# Fitting a minibinder to a bacterial conjugal transfer protein

A surface that mixes arginines, small polar residues and exposed isoleucines poses a chemical problem: a binder must cover hydrocarbon without stranding charges or hydrogen-bonding groups away from water. The site on this bacterial conjugal transfer protein was such a surface. Nothing was measured in an assay; all structures and binding effects were a model's predictions.

Target sequence: MSQPKTLKKRIENRIARTKKTDVFLPRDFADLSGEDQILRALRSLVKDGSLMRLGYGVYARAMRSRISGRPIISSSNGFHSAALQALTKLGVAWEQSDSTKAYNEGRSTQIPVNPTVKVKTRFNRRLSDGRTELRVER

Starting minibinder, 90 residues: MKSSKEIKEFLIKFAEKALRDPDIKGEERIFVRDLYNTVKFEDVSDKELKKLIKNFRKLLPGESLKKFVKRLDKSMQKELEKIFKEVEKQ

A model of the two together, with the target as the first chain:
């Protein structure tokens, strides 16, 4: 058996092994420690560039850009997918906007500037990767 | 010699095609998306563009991106090679 792992390392390993989502909430690690210790570890992972905080209590896996050196979301589907995953984890019912549907259906070749969704209830939490942000249509 | 504007327009078109290709996955897809976002939405100077192209060239040996380039029409393949050669001279 290897050396006991720190809380930060245990969270990092769980994130690395998680394949079905790129988005994490503090409650995803509640079995490992108390909330204050988990939040501290998540903040440390953000400082390292292994996570990006998209908004209050919402984190995405991240890496350093090989182009700029800045943190970027380290998923093949980028911020658009991460924002949708976050909405789902937060229990917000959503559907794709008309511009996103056009792109996905091949009627447009331009990637939408900001991910835009329609939600059934008012959603006012801000999600952003620092360049783009989730837009909500009524 | 292509201008910076022309190079950016080519890179955007290249990235858009690559991001729709189902074989472009994983780290190669993350890189291509980062390239697209940088060129499309940031005010990239000529010096920054040169550095960006050098980094892009280093990653092109990835098997999926290499195969994708071979699937581009001949005009796009020639343009990409011309862009790489110009960066080498500078």
């Amino acid at each position: 058996m290897s050396q006991p792992k720190t809380l930060k390392k245990r969270i990092e390993n769980r994130i690395a092994r998680t394949k079905k989502t790129d988005v994490f909430l503090p409650r995803d690690f509640a079995d490992l420690s108390g909330e204050d210790q988990i939040l501290r570890a998540l903040r440390s992972l953000v400082k390292d560039g292994s996570l990006m905080r998209l908004g209050y209590g919402v984190y995405a896996r991240a890496m350093r850009s090989r182009i700029s050196g800045r943190p970027i979301i380290s998923s093949s589907n980028g911020f658009h997918s991460a924002a949708l995953q976050a909405l789902t984890k937060l229990g917000v019912a959503w559907e794709q906007s008309d511009s996103t549907k056009a792109y996905n259906e091949g009627r447009s070749t331009q990637i939408p500037v900001n991910p835009t969704v329609k939600v059934k209830t008012r959603f006012n939490r801000r999600l952003s990767d620092g360049r783009t942000e989730l837009r909500v249509e009524r | 010699m292509k201008s910076s504007k022309e190079i950016k327009e080519f890179l955007i078109k290249f990235a858009e095609k690559a991001l729709r290709d189902p074989d472009i996955k994983g780290e190669e897809r993350i890189f291509v998306r980062d390239l697209y976002n940088t060129v499309k939405f940031e005010d990239v100077s000529d010096k920054e563009l040169k550095k960006l192209i050098k980094n892009f060239r280093k990653l092109l040996p990835g098997e999926s991106l290499k195969k994708f380039v071979k699937r581009l029409d001949k005009s796009m393949q020639k343009e990409l090679e011309k862009i790489f050669k110009e960066v080498e001279k500078q």

The binder's helix 2 supplied most of the starting interface. Its Arg29, Ile30 and Arg33 met the target's Ser74 to Gly78 loop, while its Phe31, Asp34 and Leu35 gathered around target Ile67. Helices 1 and 3 added flanking contacts. Each round mutated the incumbent, the best design so far.

## Round 1: R29S, I30Y, R33G, L59D

Predicted affinity decreased sharply with these mutations, and the binder could not be placed reliably. Its Arg29 and Arg33 had hydrogen-bonded to the backbone of target Ser76. Serine and glycine lack that reach, and glycine may also have loosened helix 2.

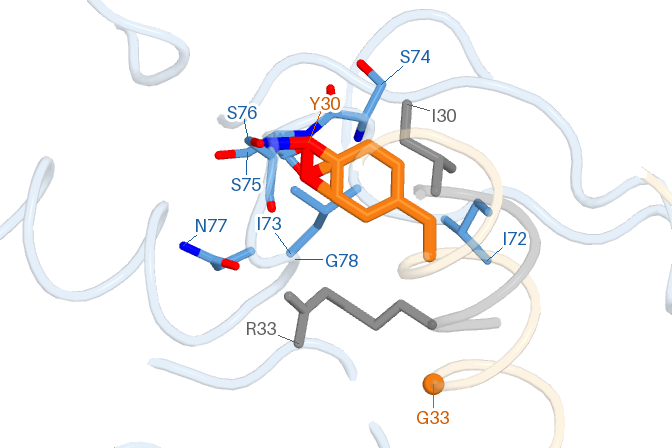
I30Y and R33G are shown beside target Ile72 to Gly78, with old side chains gray, new ones orange and target residues blue. Dashes in these pictures mark polar contacts in a single prediction; the discussion ignores those that don't recur across predictions.

## Round 2: I30Q, N37D, L59H

This combination was predicted to be very harmful, leaving no dependable binding geometry. Binder Ile30 had rested against target Ser74 to Ser76, and binder Leu59 against target Arg66. Making both more polar plausibly cost more than changing binder Asn37, which only grazed target Arg131.

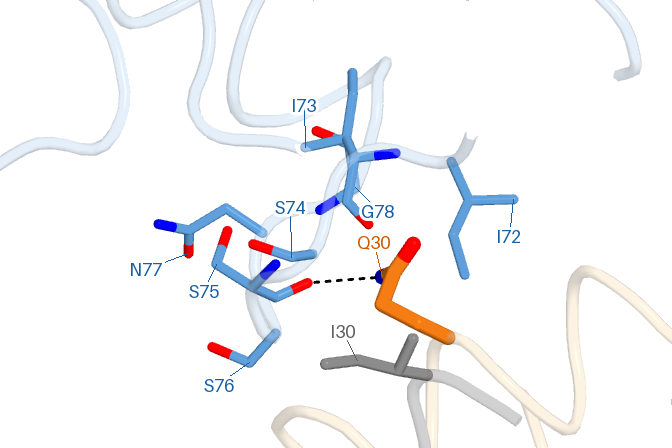
I30Q is shown beside target Ile72 to Gly78.

## Round 3: I30Q, L35M, E42Q

Computed binding went down steeply, and the starting design remained the incumbent. The variant's placement was uncertain, but besides replacing binder Ile30, it neutralized binder Glu42, formerly salt-bridged to target Arg70 and Arg131. A flexible methionine also replaced the leucine beside target Ile67.

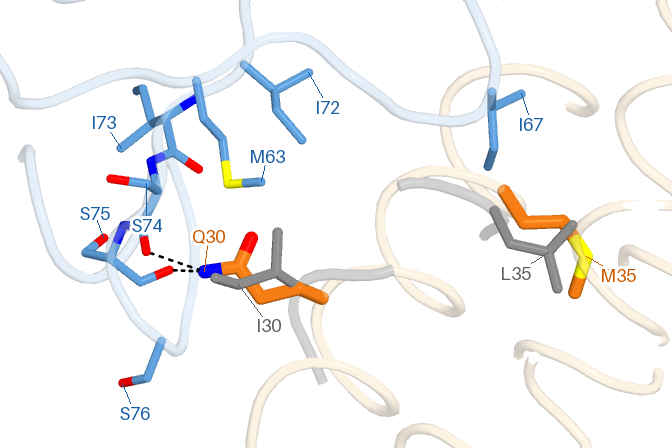
I30Q and L35M appear with target Met63, Ile67 and Ile72 to Ser76.

## Round 4: F31D, R33W, E42D, K66S

Predicted affinity increased, and all these mutations entered the new incumbent. On helix 2, binder Trp33 kept the arginine's hydrogen bond to the backbone of target Ser76, bonded to target Asn77, and reached target His80 and Ile111. An indole combines a hydrogen-bond donor with a broad nonpolar face, which probably suited this mixed patch.

Binder Asp31 exchanged contact with target Ile67 for a salt bridge to target Arg66, which binder Glu27 now also engaged. The shorter binder Asp42 retained its predecessor's bridges, while position 66, on helix 4, made no lasting contact before or after. Trp33 was a likely contributor, although no mutation was tested alone.

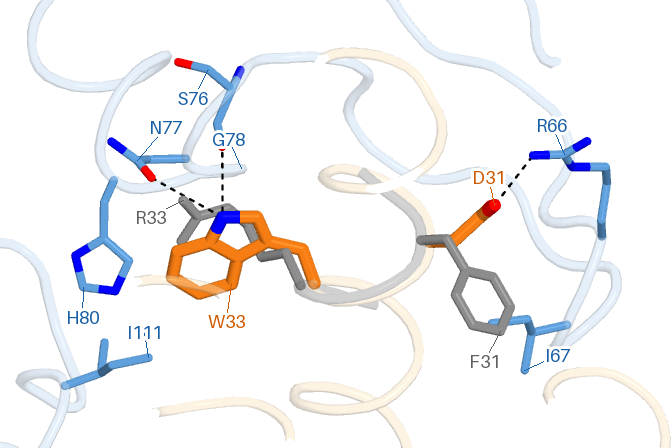
R33W and F31D are shown with target Arg66, Ile67, Ser76, Asn77, His80 and Ile111.

## Round 5: R29H, T38L, F56L

Against the new incumbent, computed binding went down. Binder Arg29 had hydrogen-bonded to target Ser76 and Asn77, which the shorter histidine scarcely reached. Binder Leu38 gave up the threonine's bond to target Arg131, whereas binder Leu56 maintained contact with target Ile67. Lost polar interactions seemed the likelier cause.

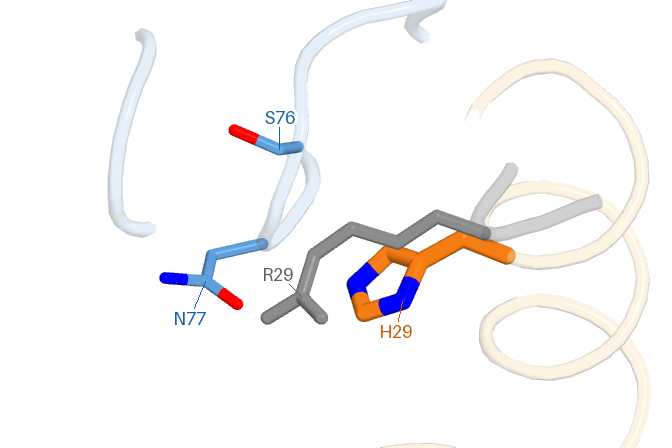
R29H is shown beside target Ser76 and Asn77.

## Round 6: R20K, W33I, D34E, D42E

These mutations were predicted to be harmful. Binder Glu34 gained salt bridges to target Arg70 and Arg131, and binder Glu42 kept its own. However, position 34 lost its hydrogen bond to target Ser65, position 20 lost its bond to target Tyr103, and binder Ile33 only skimmed the tryptophan's patch. Extra charge pairing apparently could not compensate.

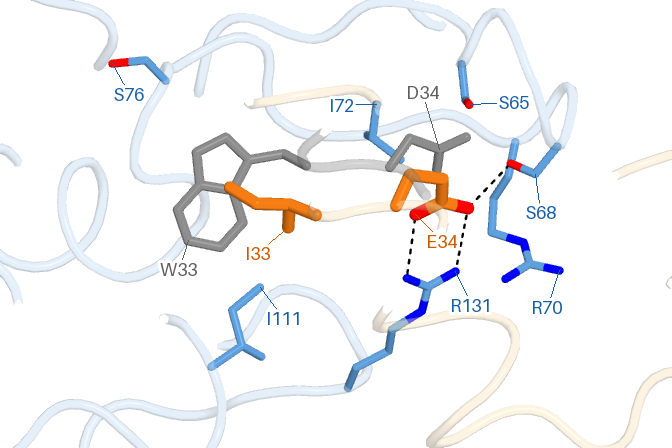
D34E and W33I appear with target Ser65, Ser68, Arg70, Ser76, Ile111 and Arg131.

## Round 7: R29Y, F41I, L59S

Predicted affinity decreased greatly, and no trustworthy complex emerged. Binder Phe41 had covered target Val113, Arg131 and Thr132, while binder Leu59 lay against target Arg66 and Ile67. Smaller side chains may have uncovered both patches, and a rigid tyrosine probably could not reproduce the bonds of binder Arg29.

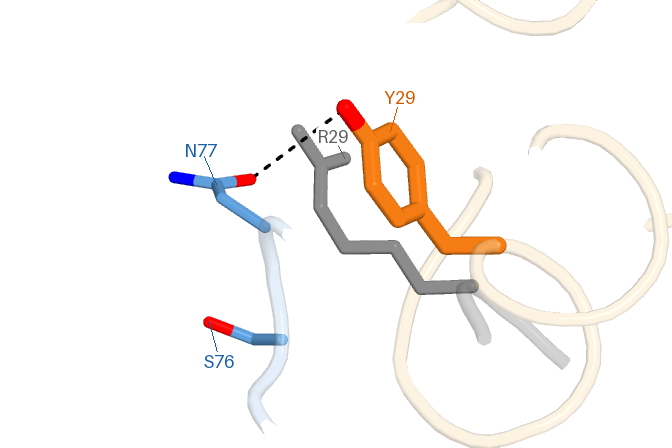
R29Y is shown with target Ser76 and Asn77.

## Round 8: R20P, D34N, L59F

The set was predicted to be strongly harmful, although the contacts explained little. Binder Asn34 still bonded to target Ser65 and Ser68, and binder Phe59 kept the leucine's partners. Hydrogen bonds to the backbones of target Tyr103 and Ser68 disappeared, and proline may have strained the binder's helix 1.

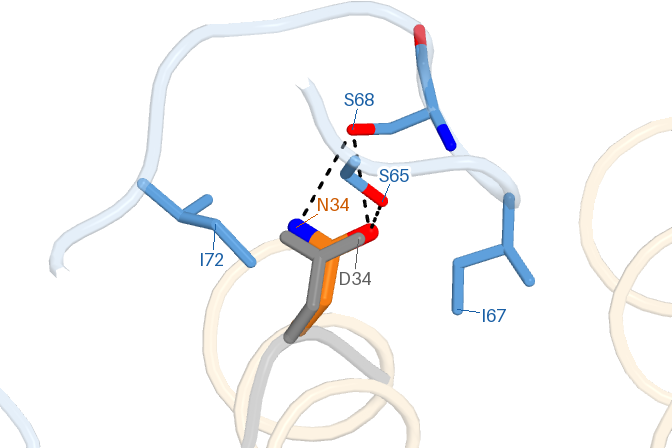
D34N is shown among target Ser65, Ile67, Ser68 and Ile72.

## Round 9: E16F, I30A, D31G

Computed binding went down markedly, with the binder's position unresolved. Alanine probably could not fill the space binder Ile30 had occupied against target Met63, Ile72 and Ser74. Glycine removed a carboxylate paired with target Arg66, and phenylalanine added bulk where helix 1 had met target Ile111.

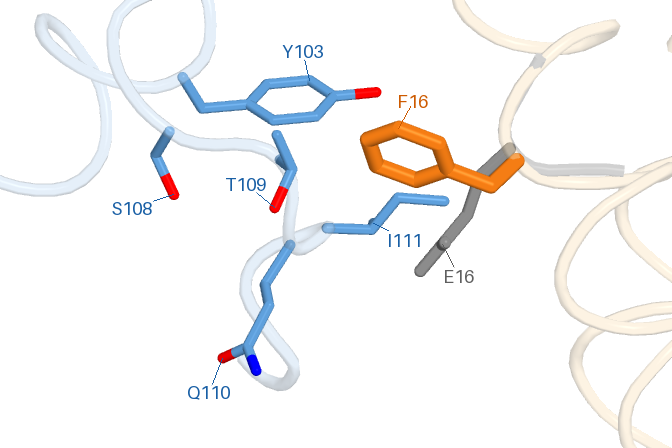
E16F appears with target Tyr103 and Ser108 to Ile111.

## Round 10: R29S, I30E, F56M, L59A

A large decrease in predicted affinity followed, without a credible bound arrangement. Glutamate introduced charge where binder Ile30 had met largely nonpolar partners, and burying an unpaired carboxylate is costly. Shortening binder Arg29 and Leu59 may have compounded the damage.

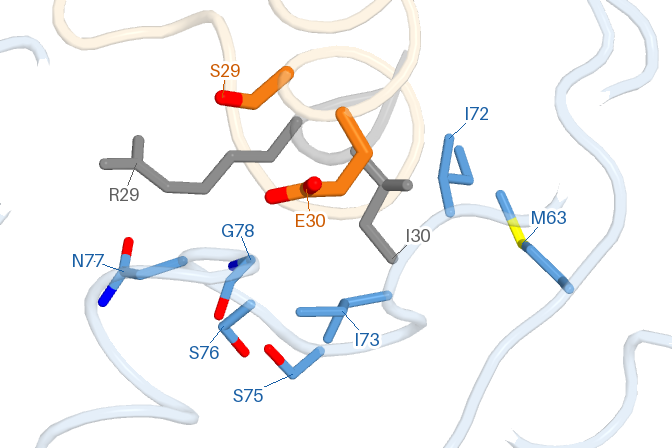
I30E and R29S are shown with target Met63, Ile72, Ile73 and Ser75 to Gly78.

## Round 11: D31S, D34N, L59T

Together these were predicted to be very harmful, and the new contacts could not be established. Helix 2 lost negative charge facing an arginine-rich stretch of the target, including the bridge from binder Asp31 to target Arg66. Threonine also offered less hydrocarbon than binder Leu59 for covering target Ile67.

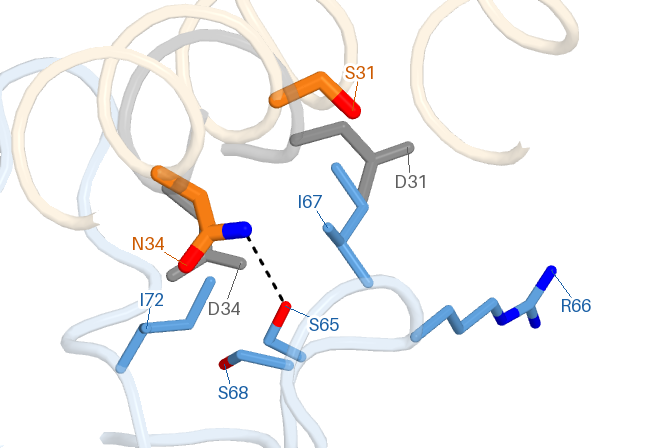
D34N and D31S appear beside target Ser65 to Ser68 and Ile72.

## Round 12: L19P, R20A, N55I

Predicted affinity decreased steeply, and docking became uncertain. Binder Leu19 had made only glancing contacts, so any harm from proline probably came through distorting helix 1. On helix 3, isoleucine could not replace the hydrogen bond from binder Asn55 to the backbone of target Ile67.

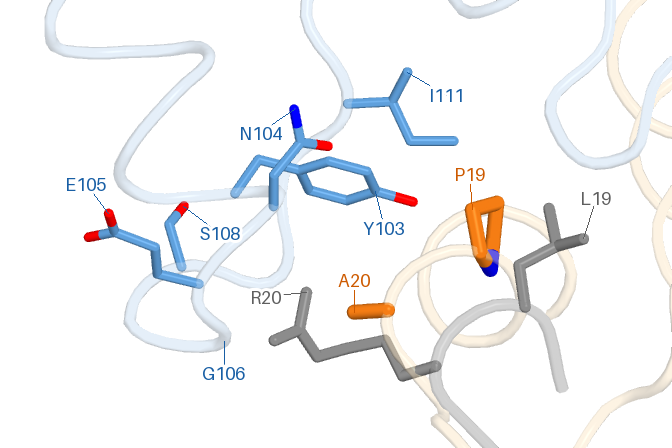
R20A and L19P are shown near target Tyr103 to Gly106, Ser108 and Ile111.

## Round 13: L35M, F41Y, L52R

Computed binding went down. Binder Tyr41 gained a hydrogen bond to the backbone of target Val113 but lost contact with target Thr132, and binder position 35 stayed peripheral. Binder Arg52 preserved the leucine's contacts while bringing positive charge near target Arg70, suggesting repulsion as a cause.

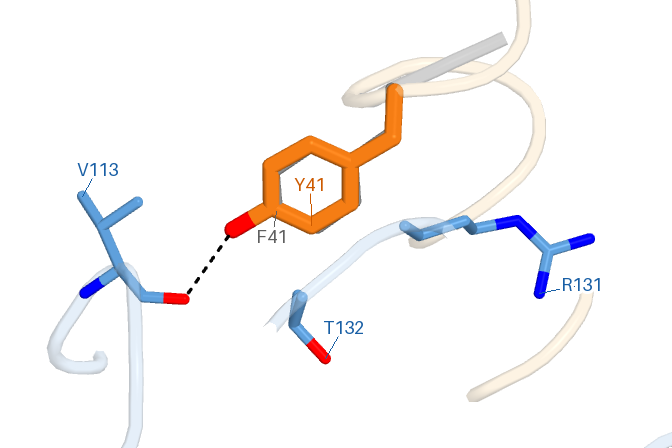
F41Y is shown with target Val113, Arg131 and Thr132.

## Round 14: R20M, E27H, Y36L

This variant was predicted to be harmful. Binder Met20 spread across the target around Tyr103 but forfeited the arginine's hydrogen bond. Binder His27 lost the salt bridge to target Arg66, and binder Leu36 largely withdrew from target Ile111. The bond between binder Trp33 and target Asn77 also vanished, and these losses apparently outweighed the new contacts.

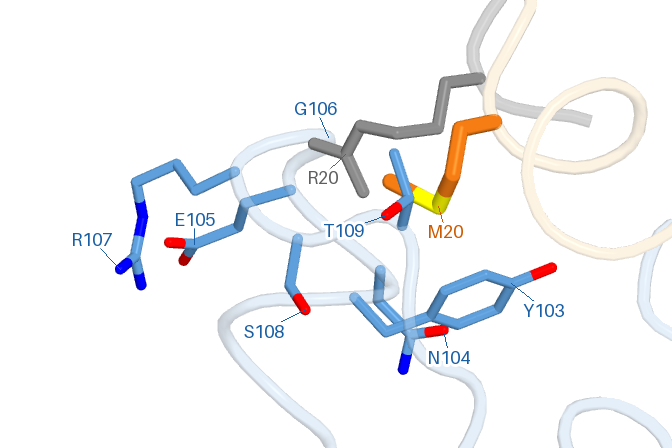
R20M appears alongside target Tyr103 to Thr109.

## Round 15: R29G, N37G, D42T, L59D

Predicted affinity decreased severely, and the model found no convincing fit. The glycines erased side chains that had met target Ser76, Asn77 and Arg131, and probably destabilized helix 2. Threonine removed the charge with which binder Asp42 had paired with target Arg70 and Arg131.

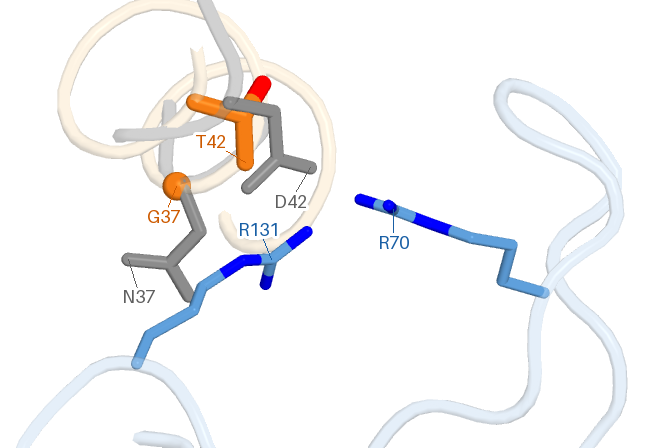
D42T and N37G are shown near target Arg70 and Arg131, with the variant laid onto the incumbent's pose.

## Round 16: E16K, R29E, T38L, D42I

Computed binding went far down, again without a reliable placement. Unlike binder Arg29, glutamate could not donate hydrogen bonds to the target loop. Replacing binder Thr38 and Asp42 with hydrocarbon also removed polar partners of target Arg131.

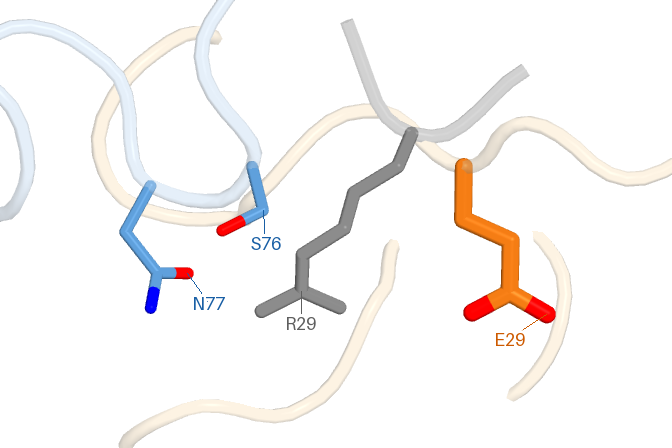
R29E is shown near target Ser76 and Asn77, with the variant superimposed on the incumbent's pose.

## Round 17: R20N, D23N, D31F

These mutations were predicted to be helpful, and all passed into the new incumbent. The restored binder Phe31 lay against target Arg66 and Ile67. The salt bridges to that arginine disappeared, but it now hydrogen-bonded to the backbones of binder Lys58 and Leu59, while binder Leu35 regained contact with target Ile67. Arginine has a hydrocarbon stem as well as a charged tip, so an aromatic neighbor with backbone acceptors nearby may have suited it better than carboxylates.

Binder Asn20 surrendered the bond to target Tyr103, which was evidently dispensable here, and binder position 23, in a loop, still made no persistent contact. The gain could not be assigned to any single mutation.

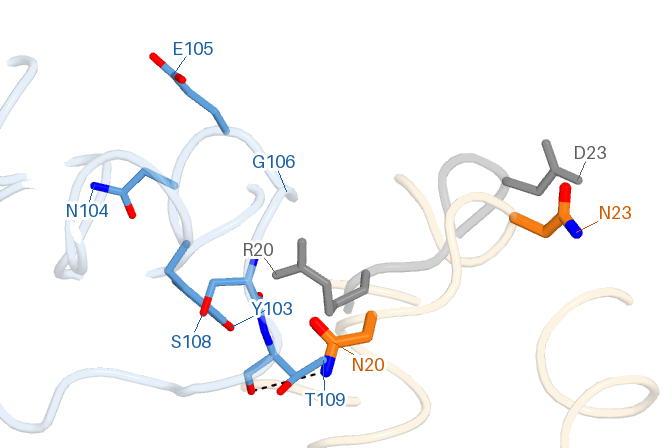
R20N and D23N are shown with target Tyr103 to Gly106, Ser108 and Thr109.

## Round 18: N20K, W33R, L60V, P61K

Predicted affinity decreased sharply. Binder Arg33 kept the bond to target Ser76 but lost the indole's bond to target Asn77 and its contacts with target His80 and Ile111. The binder's loop positions 60 and 61 also released target Arg66. New hydrogen bonds from binder Lys20 to the target backbone apparently fell short of offsetting these losses.

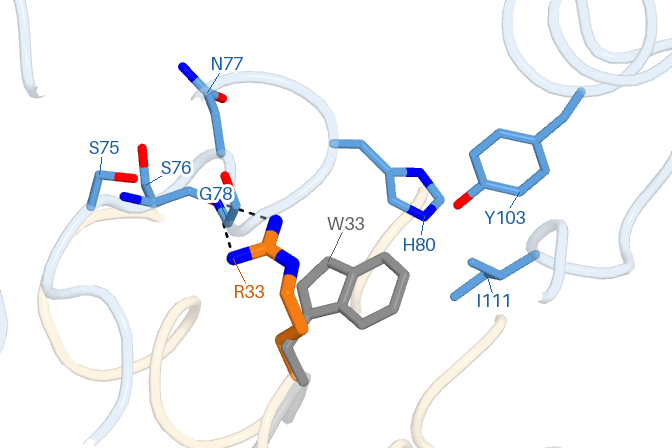
W33R appears with target Ser75 to Gly78, His80, Tyr103 and Ile111.

## Round 19: F31Y, W33M, N37Y, L59Y

Computed binding went down, so the incumbent stood. Binder Tyr31 touched more of the target, and binder Tyr37 bonded to the backbone of target Pro112. Yet binder Met33 lacked the indole's hydrogen bonds and reach, and binder Tyr59 lost the backbone bond to target Arg66, losses that probably mattered more.

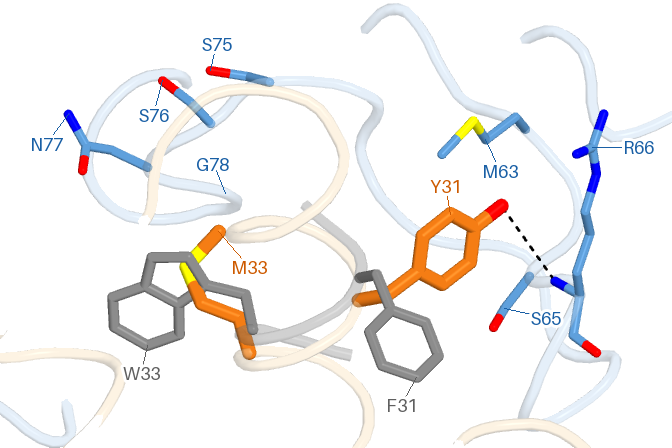
W33M and F31Y are shown with target Met63, Ser65, Arg66 and Ser75 to Gly78.

## The resulting design: R20N, D23N, R33W, E42D, K66S

The round 17 design was the best overall, with predicted affinity far above that of the start. It combined the mutations of rounds 4 and 17, with binder position 31 returning to phenylalanine, and its interface was modelled with confidence.

Final sequence: MKSSKEIKEFLIKFAEKALNDPNIKGEERIFVWDLYNTVKFDDVSDKELKKLIKNFRKLLPGESLSKFVKRLDKSMQKELEKIFKEVEKQ

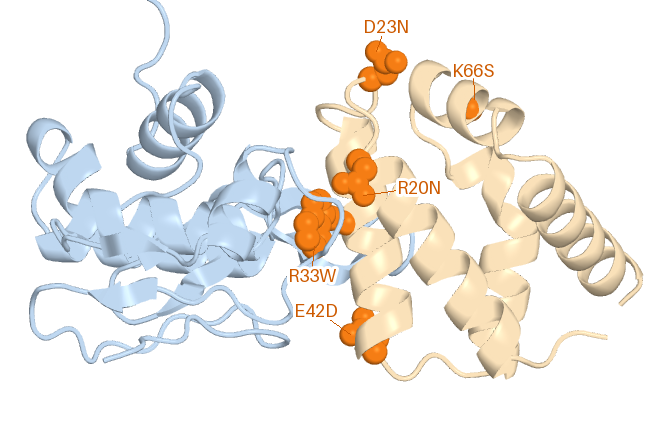
The final complex is shown with the target pale blue, the binder pale orange and side chains that differ from the start as orange spheres.

## What this target wants from a binder

Because mutations always came in groups, preferences at individual positions remained inferences. The predictions favored an interface carried by the binder's helix 2. Its Arg29 served as a long hydrogen-bond donor to target Ser76 and Asn77, and its Ile30 as a branched hydrophobe against target Met63 and Ser74. Its Trp33 bonded to the same loop while covering target His80 and Ile111, and its Asp34 offered a short acceptor to target Ser65. Every variant that replaced one of these binder residues lost predicted affinity.

Around target Arg66 and Ile67, the predictions favored nonpolar contact from binder Phe31, Leu35, Leu52 and Leu59, although aspartate at position 31 also appeared in an improved design. Near target Arg131, they favored binder Phe41 for cover and an acid at binder position 42 that also paired with target Arg70.

The predictions disfavored combinations that put glycine or proline into helices, positive charge beside target Arg70, or small or polar residues at binder positions 30 and 59. Added salt bridges and hydrogen bonds did not rescue computed binding when the central contacts were sacrificed.